# Antibody Fv design against a bacterial DUF4242 domain-containing protein

Target sequence: MHRYMVVRTFPAGALAGLDAAGKKAVNKCNSTHNVKWVYSYANADKTKTFCIYEGPNEQAIRDAAASNKIPVDDIIEIPVVLKPK

Starting Fv, with heavy (HC) and light (LC) chains each numbered sequentially: VH: DVQLQESGPSLVKPSQTLSLTCSVTGDSDGDFVLSWIRKFPGNRLEYMGYVNFLGLFMYNPSLKSRISITRDTSKNQYYLDLNSVTTEDTATYYCANDYVGYWGQGTLVTVSA VL: DIVLTQSPATLSVTPGNSVSLSCRASQSRISIEHWYQQKSHESPRLLIKFKNRRTSGIPSRFSGSGSGTDFTLSINSVETEDFGMYFCQQDYNFRTTFGGGTKLEIK

In silico complex, binder last:
């Protein structure tokens, strides 16, 4: 399993409907690809997200996004952790 | 298992709005990506658009000014509206989760004066 | 727009023989390829997703391969139940398109 950052751009308001059911659906779909959504950061209006994922390879991350029908701007493998201490 | 069923009129006049409903039943907990796909006479398939479980919807650019895909999660129903139809919109219309492989039976809609 | 060209348009085969169905993309961008079977009076059935992953319940005689712009669905030892239409699909950047189909028929 490897760690990836996925960059996404959304139309305004696209994430307004995200709720527990939607998150459950994302997680269910990701699990069929051996992909795990860990957490995301978003800008204030939620039009740009930076999502942390775990998966076997980049293609699995892309396939999961395609199955979920959510956008991907870029996928960057981020195996190194830099801590302030 | 999940079952999808299209419903709506089988005959629509030119310039009217074609409106279809997809009802989803079975094991799904409303966590469904729903696509609309149509098959023209001559066996050509066209992907019309989708709505996902985030409420994000995307439309085929060739249809973008005429198409609307919406959902009612409380009823587990999805809707297709296609405005200003012509005889070229005559097709069999399917609702589907095409990546999981669940498809409705399809409904033939004829656009005729 | 990515155009998918399937060939041949019609493929006649004697049951027991093996066949390959071709799907060619108009652009060399990253493509996700899926394959569907549609028999007469039935809805499309997803056979292969993401180039080479069989959907649950699809017999092992079906396999997918390809890279770049050239993709292939292979059917080893065609059975009488396999006759019908076959479509390829790509999904890249919210642009989903289908190929024109290949009709697999008994020789």
């Amino acid at each position: 399993m490897h760690r990836y950052m996925v960059v996404r751009t959304f139309p305004a308001g696209a994430l307004a409907g995200l709720d527990a059911a939607g998150k459950k659906a994302v997680n269910k779909c990701n699990s069929t690809h051996n992909v795990k959504w860990v957490y995301s950061y978003a800008n204030a209006d939620k039009t740009k997200t930076f999502c942390i994922y775990e998966g076997p390879n980049e293609q699995a991350i892309r396939d999961a996004a395609a199955s979920n029908k959510i956008p991907v701007d870029d996928i960057i493998e981020i195996p190194v952790v830099l801590k302030p201490k | 298992d999940v079952q999808l069923q299209e419903s709506g009129p089988s005959l629509v006049k030119p310039s009217q709005t074609l409106s279809l409903t997809c009802s989803v039943t079975g094991d799904s907990d409303g966590d469904f990506v729903l696509s609309w796909i149509r098959k023209f006479p001559g066996n050509r398939l066209e992907y019309m658009g989708y709505v996902n479980f985030l409420g994000l919807f995307m439309y085929n650019p060739s249809l973008k000014s005429r198409i609307s895909i919406t959902r009612d999660t409380s009823k587990n129903q999805y809707y297709l509206d296609l405005n200003s139809v012509t005889t070229e919109d005559t097709a069999t219309y399917y609702c589907a989760n095409d990546y999981v492989g669940y498809w409705g039976q399809g409904t033939l809609v004829t656009v005729s004066a | 727009d990515i155009v998918l060209t399937q060939s041949p348009a019609t493929l006649s085969v004697t049951p027991g023989n093996s066949v390959s169905l071709s799907c060619r993309a108009s652009q060399s961008r990253i493509s996700i390829e899926h394959w569907y079977q549609q028999k007469s009076h039935e809805s499309p059935r997803l056979l292969i997703k993401f180039k080479n992953r069989r959907t649950s319940g699809i017999p092992s005689r079906f396999s997918g391969s390809g890279s770049g712009t050239d993709f292939t669905l292979s059917i080893n030892s065609v059975e009488t139940e396999d006759f019908g239409m076959y479509f390829c699909q790509q999904d890249y950047n919210f642009r989903t398109t289908f190929g024109g189909g290949t009709k697999l028929e008994i020789k």

All structures and outcomes here came from computer models, and none was checked by experiment.

## Around target K69 and D63

The first variant, HC S35Y+D98E, replaced two residues that only grazed target K69. It was predicted to diminish binding relative to the starting design. No reliable pose emerged, so crowding by the larger side chains was only a possible explanation.

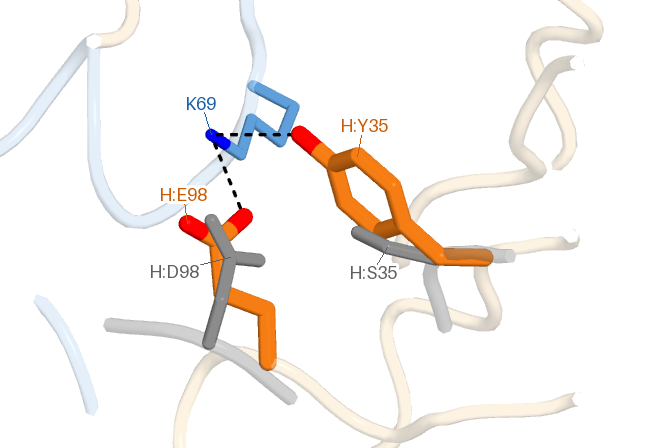
HC S35Y+D98E near target K69, with old side chains gray, new ones orange and target residues blue. Dashes in these pictures mark polar contacts in a single prediction; the text counts only contacts that most of the models share.

LC F50L replaced a ring that rested against target H33 and D63. The change was predicted to be harmless, though no improvement, and was not kept. Leucine held D63 but lost H33, while HC contacts shifted elsewhere, suggesting that the ring was dispensable.

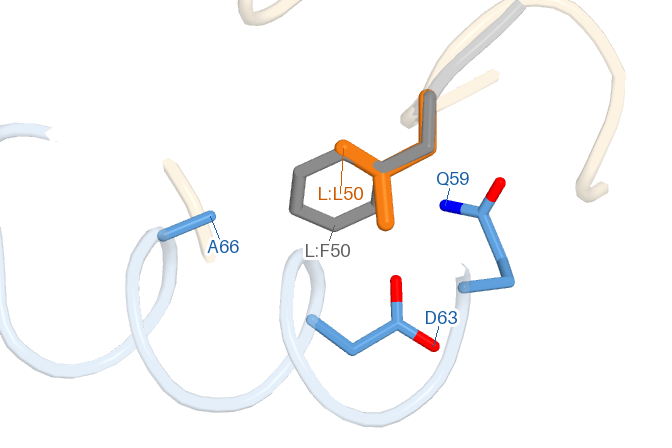
LC F50L near target Q59, D63 and A66, with the old binder overlaid on the new pose.

HC V33T and LC R53W came together. The valine had lain against target K69, and the arginine had formed a salt bridge with target D63. The pair was predicted to be harmful, and its pose was uncertain. Tryptophan could not supply the arginine's charge, but neither replacement was tried alone.

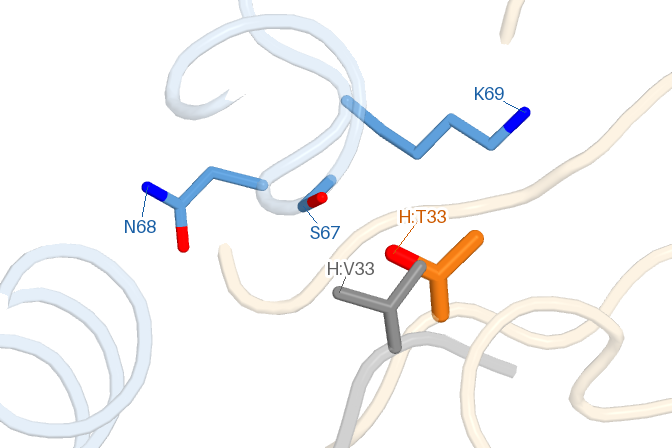
HC V33T beside target S67, N68 and K69.

## The target surface from L15 to C29

HC L54F enlarged a CDR-H2 residue that touched target L18 and I70. This was predicted to boost binding, and the variant became the working design. Phenylalanine kept those partners and reached target L15 and V26, probably filling the hydrophobic patch more completely. That apparently outweighed a lost hydrogen bond from HC N52 to the target K69 backbone.

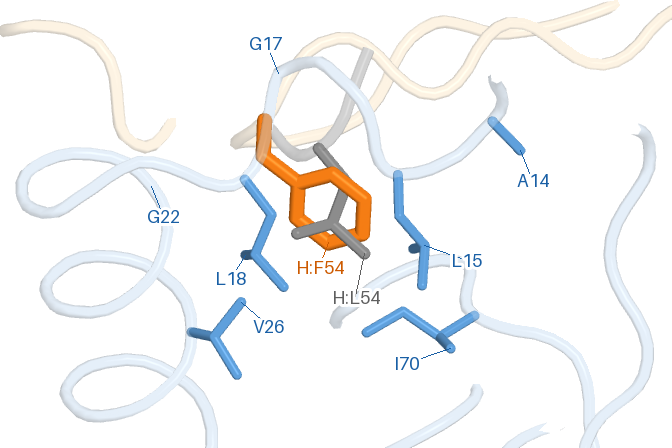
HC L54F among target L15, L18, V26, I70 and their neighbors.

In HC D31R + LC I30N, the aspartate had contacted target A25, while the isoleucine had only brushed target R62. The combination was predicted to be helpful, and both replacements entered the working design. Arginine formed a salt bridge with target D19 and lay along A21 and A25, while asparagine settled against R62. The new charge pair was a plausible cause, although either replacement could have contributed.

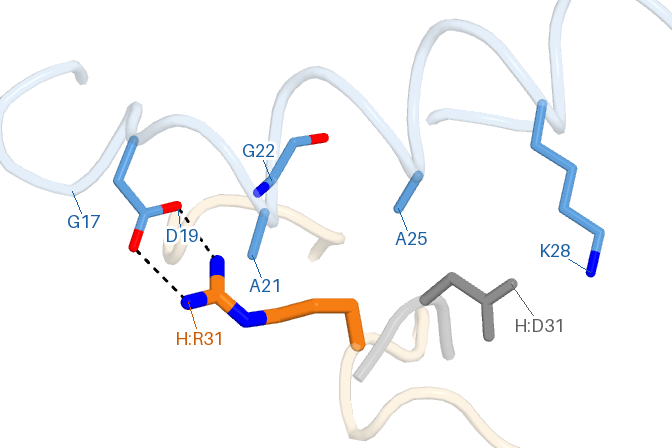
HC D31R near target D19, A21, A25 and K28.

HC R31K+F53L altered that arginine and a phenylalanine touching target A25, V26, C29 and N68. Binding was predicted to diminish sharply. Lysine scarcely reached D19, and leucine retained only A25 and V26. Positive charge alone had not preserved the salt bridge, though the reduced packing may also have mattered.

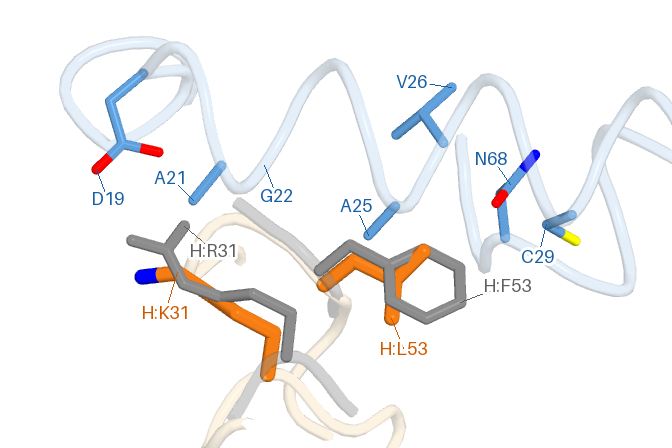
HC R31K+F53L near target D19, A25, V26, C29 and N68.

## Target K69 and the CDR-H2 contacts

HC D98T removed an aspartate that, in the working design, formed a salt bridge with target K69. Predicted binding was essentially unchanged, and D98 stayed. Threonine made only glancing contact with K69, while HC Y99 gained a hydrogen bond to target T32. Either the bridge mattered little or the new bond compensated.

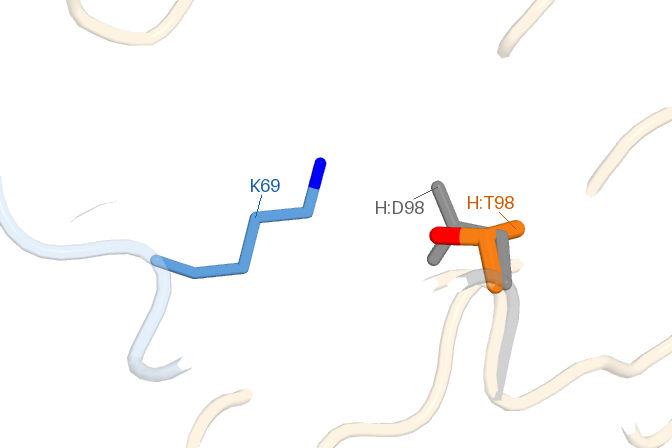
HC D98T beside target K69.

HC F53M+M58K replaced the ring against target A25, V26, C29 and N68, along with a methionine that had no stable target contact. The variant was predicted to boost binding and became the working design. M53 kept all those partners except C29, K58 found none, and HC V33 gained target N68. However, HC Y47 and Y50 lost hydrogen bonds to target K69, and HC R31 lost A25. The contacts did not clearly explain the gain.

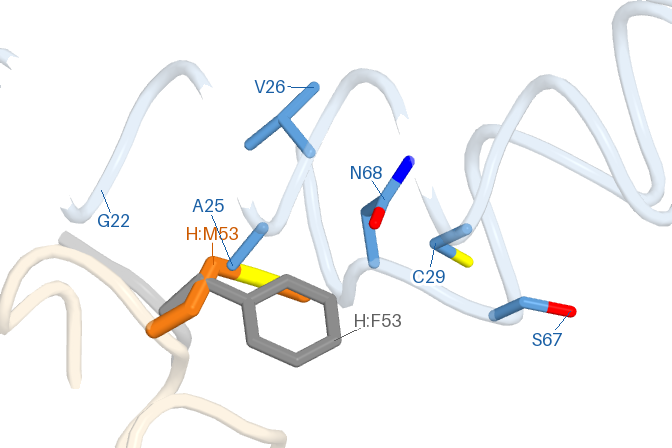
HC F53M near target A25, V26, C29 and N68.

HC L56E put a charge where leucine had packed against target F10. It was predicted to be very harmful. Glutamate touched target A14 instead, HC F54 lost target V26, and HC N52 lost its hydrogen bond to the target N68 backbone. A carboxylate probably suited this nonpolar spot poorly and unsettled the surrounding loop.

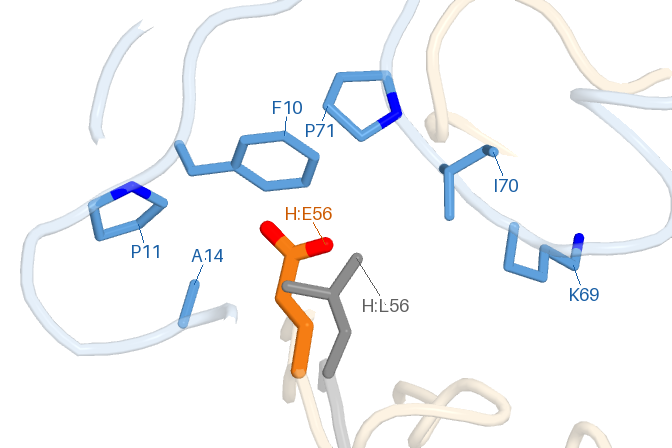
HC L56E near target F10, P11 and A14.

HC R31A+L56W changed the arginine contacting target D19 and A21 and the leucine contacting target F10. A large drop in binding was predicted. Alanine could form no salt bridge, and tryptophan lay on target P11 and A14 rather than F10. HC F54 again lost V26, and LC N30 lost target R62. The missing charge, the added bulk or both could have been responsible.

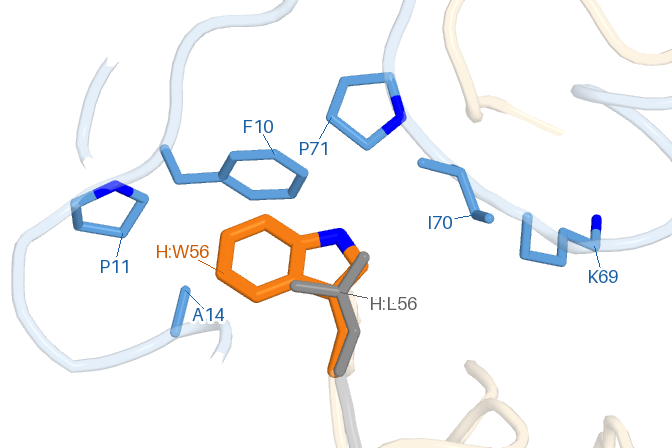
HC L56W near target F10, P11 and A14.

## Around target S67 and its flanking loops

HC Y99N shortened a CDR-H3 residue that leaned on target S67. It was predicted to be harmless but offered no gain, so tyrosine remained. Asparagine hydrogen-bonded to the S67 backbone, apparently an even trade for the ring's packing.

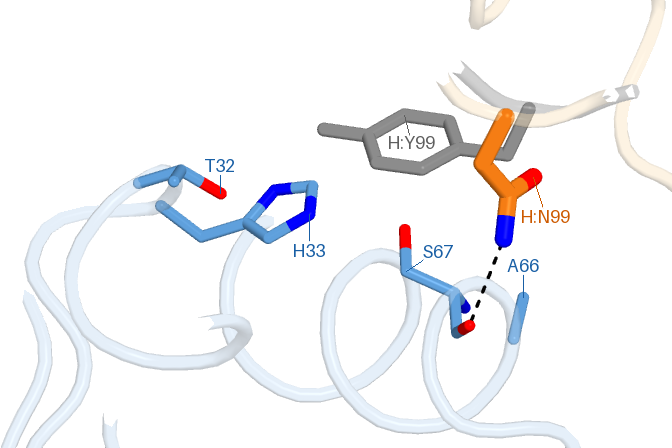
HC Y99N near target T32, H33, A66 and S67.

HC V33W+Y99E replaced that same tyrosine and the valine touching target N68 and K69. Together they were predicted to diminish binding greatly. Tryptophan kept only K69, although glutamate hydrogen-bonded to S67 and HC Y47 and Y50 regained their bonds to K69. The cost of bulk at HC 33 or charge at HC 99 may have exceeded those gains.

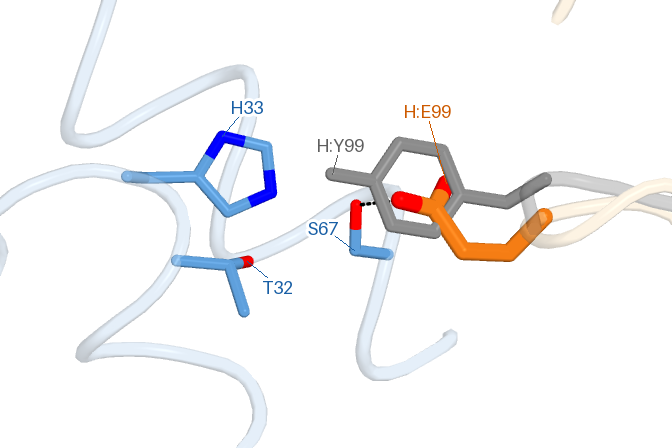
HC Y99E near target T32, H33 and S67.

For HC L56Q + LC F50Y, the original partners were target F10 for the leucine and target H33 and D63 for the phenylalanine. This variant was predicted to be strongly harmful. Tyrosine preserved the ring's contacts and added a hydrogen bond to target S67, whereas glutamine traded F10 for A14. The resemblance to L56E made HC 56 the likelier cause, without proving it.

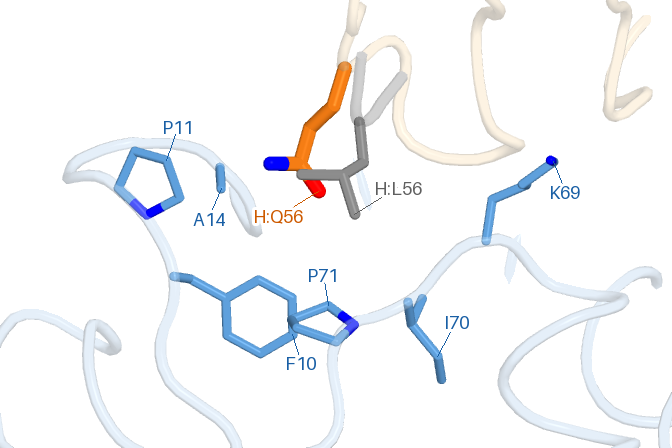
HC L56Q near target F10, P11 and A14.

## Target K69 to V72 and the LC edge

HC K58Y + LC N93D changed two residues without lasting target contacts. The pair was predicted to diminish binding. Y58 stayed out of contact and D93 just grazed target V72. LC T96 gained a hydrogen bond to target K69 while LC F94 lost target I70, leaving no clear explanation.

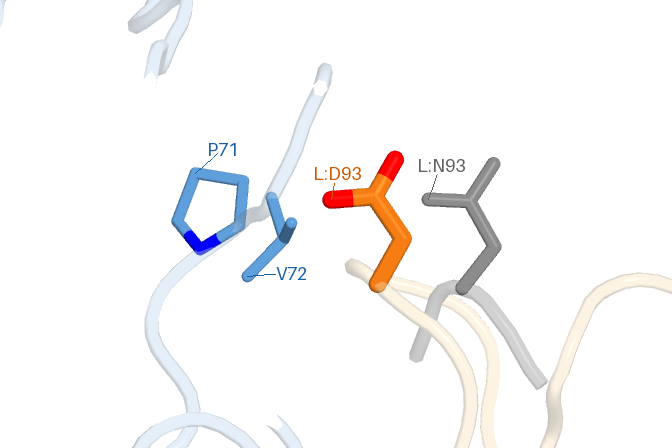
LC N93D near target P71 and V72.

LC F94P replaced a ring lying on target I70 and P71. The prediction was for no real change in binding, and the working design kept F94. Proline made no persistent target contact, which suggested that the ring's packing contributed little.

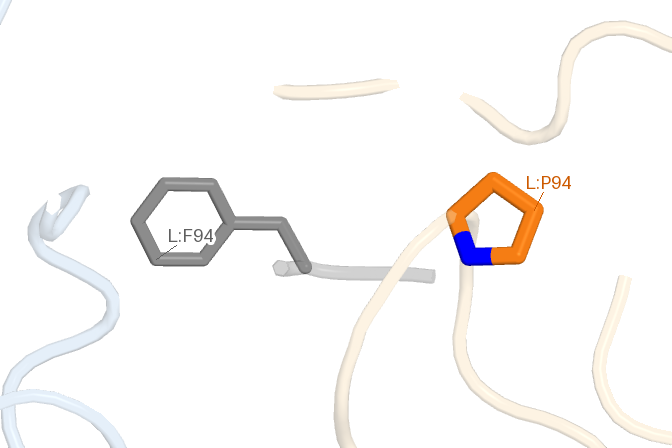
LC F94P, with the old binder overlaid on the new pose and no target residue close enough to draw.

HC V33H + LC N30W replaced the valine against target N68 and K69 and the asparagine against target R62. The combination was predicted to be harmful. Tryptophan kept R62, and histidine held K69 and hydrogen-bonded to the target S67 backbone, but lost N68. Although other HC contacts with K69 appeared, LC D91 lost its salt bridge to that lysine, a possible source of the decline.

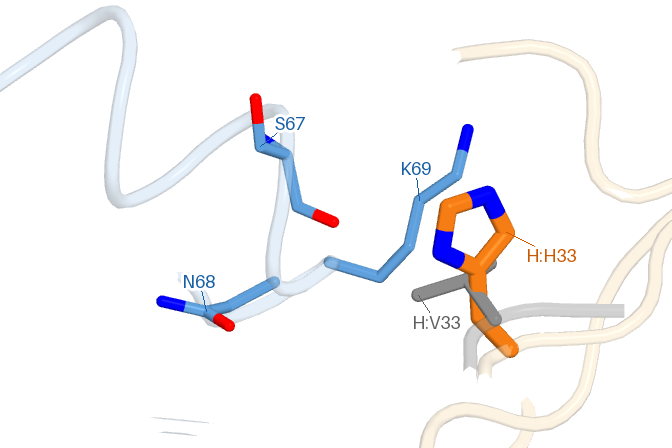
HC V33H beside target S67, N68 and K69.

## The resulting interface

The best design carried HC D31R+F53M+L54F+M58K and LC I30N. It was predicted to bind far better than the starting Fv, with a confidently modelled interface.

Final sequence: VH: DVQLQESGPSLVKPSQTLSLTCSVTGDSDGRFVLSWIRKFPGNRLEYMGYVNMFGLFKYNPSLKSRISITRDTSKNQYYLDLNSVTTEDTATYYCANDYVGYWGQGTLVTVSA VL: DIVLTQSPATLSVTPGNSVSLSCRASQSRNSIEHWYQQKSHESPRLLIKFKNRRTSGIPSRFSGSGSGTDFTLSINSVETEDFGMYFCQQDYNFRTTFGGGTKLEIK

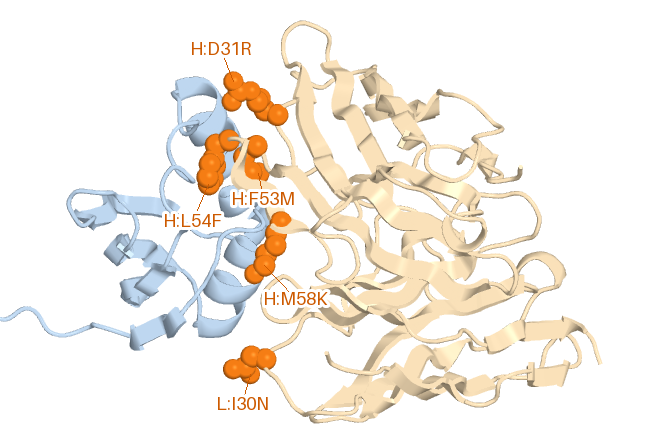
The final complex, with the target pale blue, the binder pale orange and side chains that differ from the start as orange spheres.

The predictions favored hydrophobic CDR-H2 side chains: phenylalanine at HC 54 against target L15, L18, V26 and I70, and leucine at HC 56 against target F10. These were the positions best supported by single replacements. Methionine at HC 53 covered target A25, V26 and N68, though it was only tried alongside another change.

The favored design also paired HC R31 with target D19 and LC D91 with target K69, and kept a compact valine at HC 33 against target N68 and K69. HC Y99, LC F50 and LC F94 each tolerated a smaller, uncharged substitute.

The predictions argued most clearly against glutamate at HC 56. Glutamine or tryptophan there, shorter side chains at HC 31, and polar or bulky ones at HC 33 also fared poorly, but only in combinations. Extra hydrogen bonds did not reliably improve predicted binding.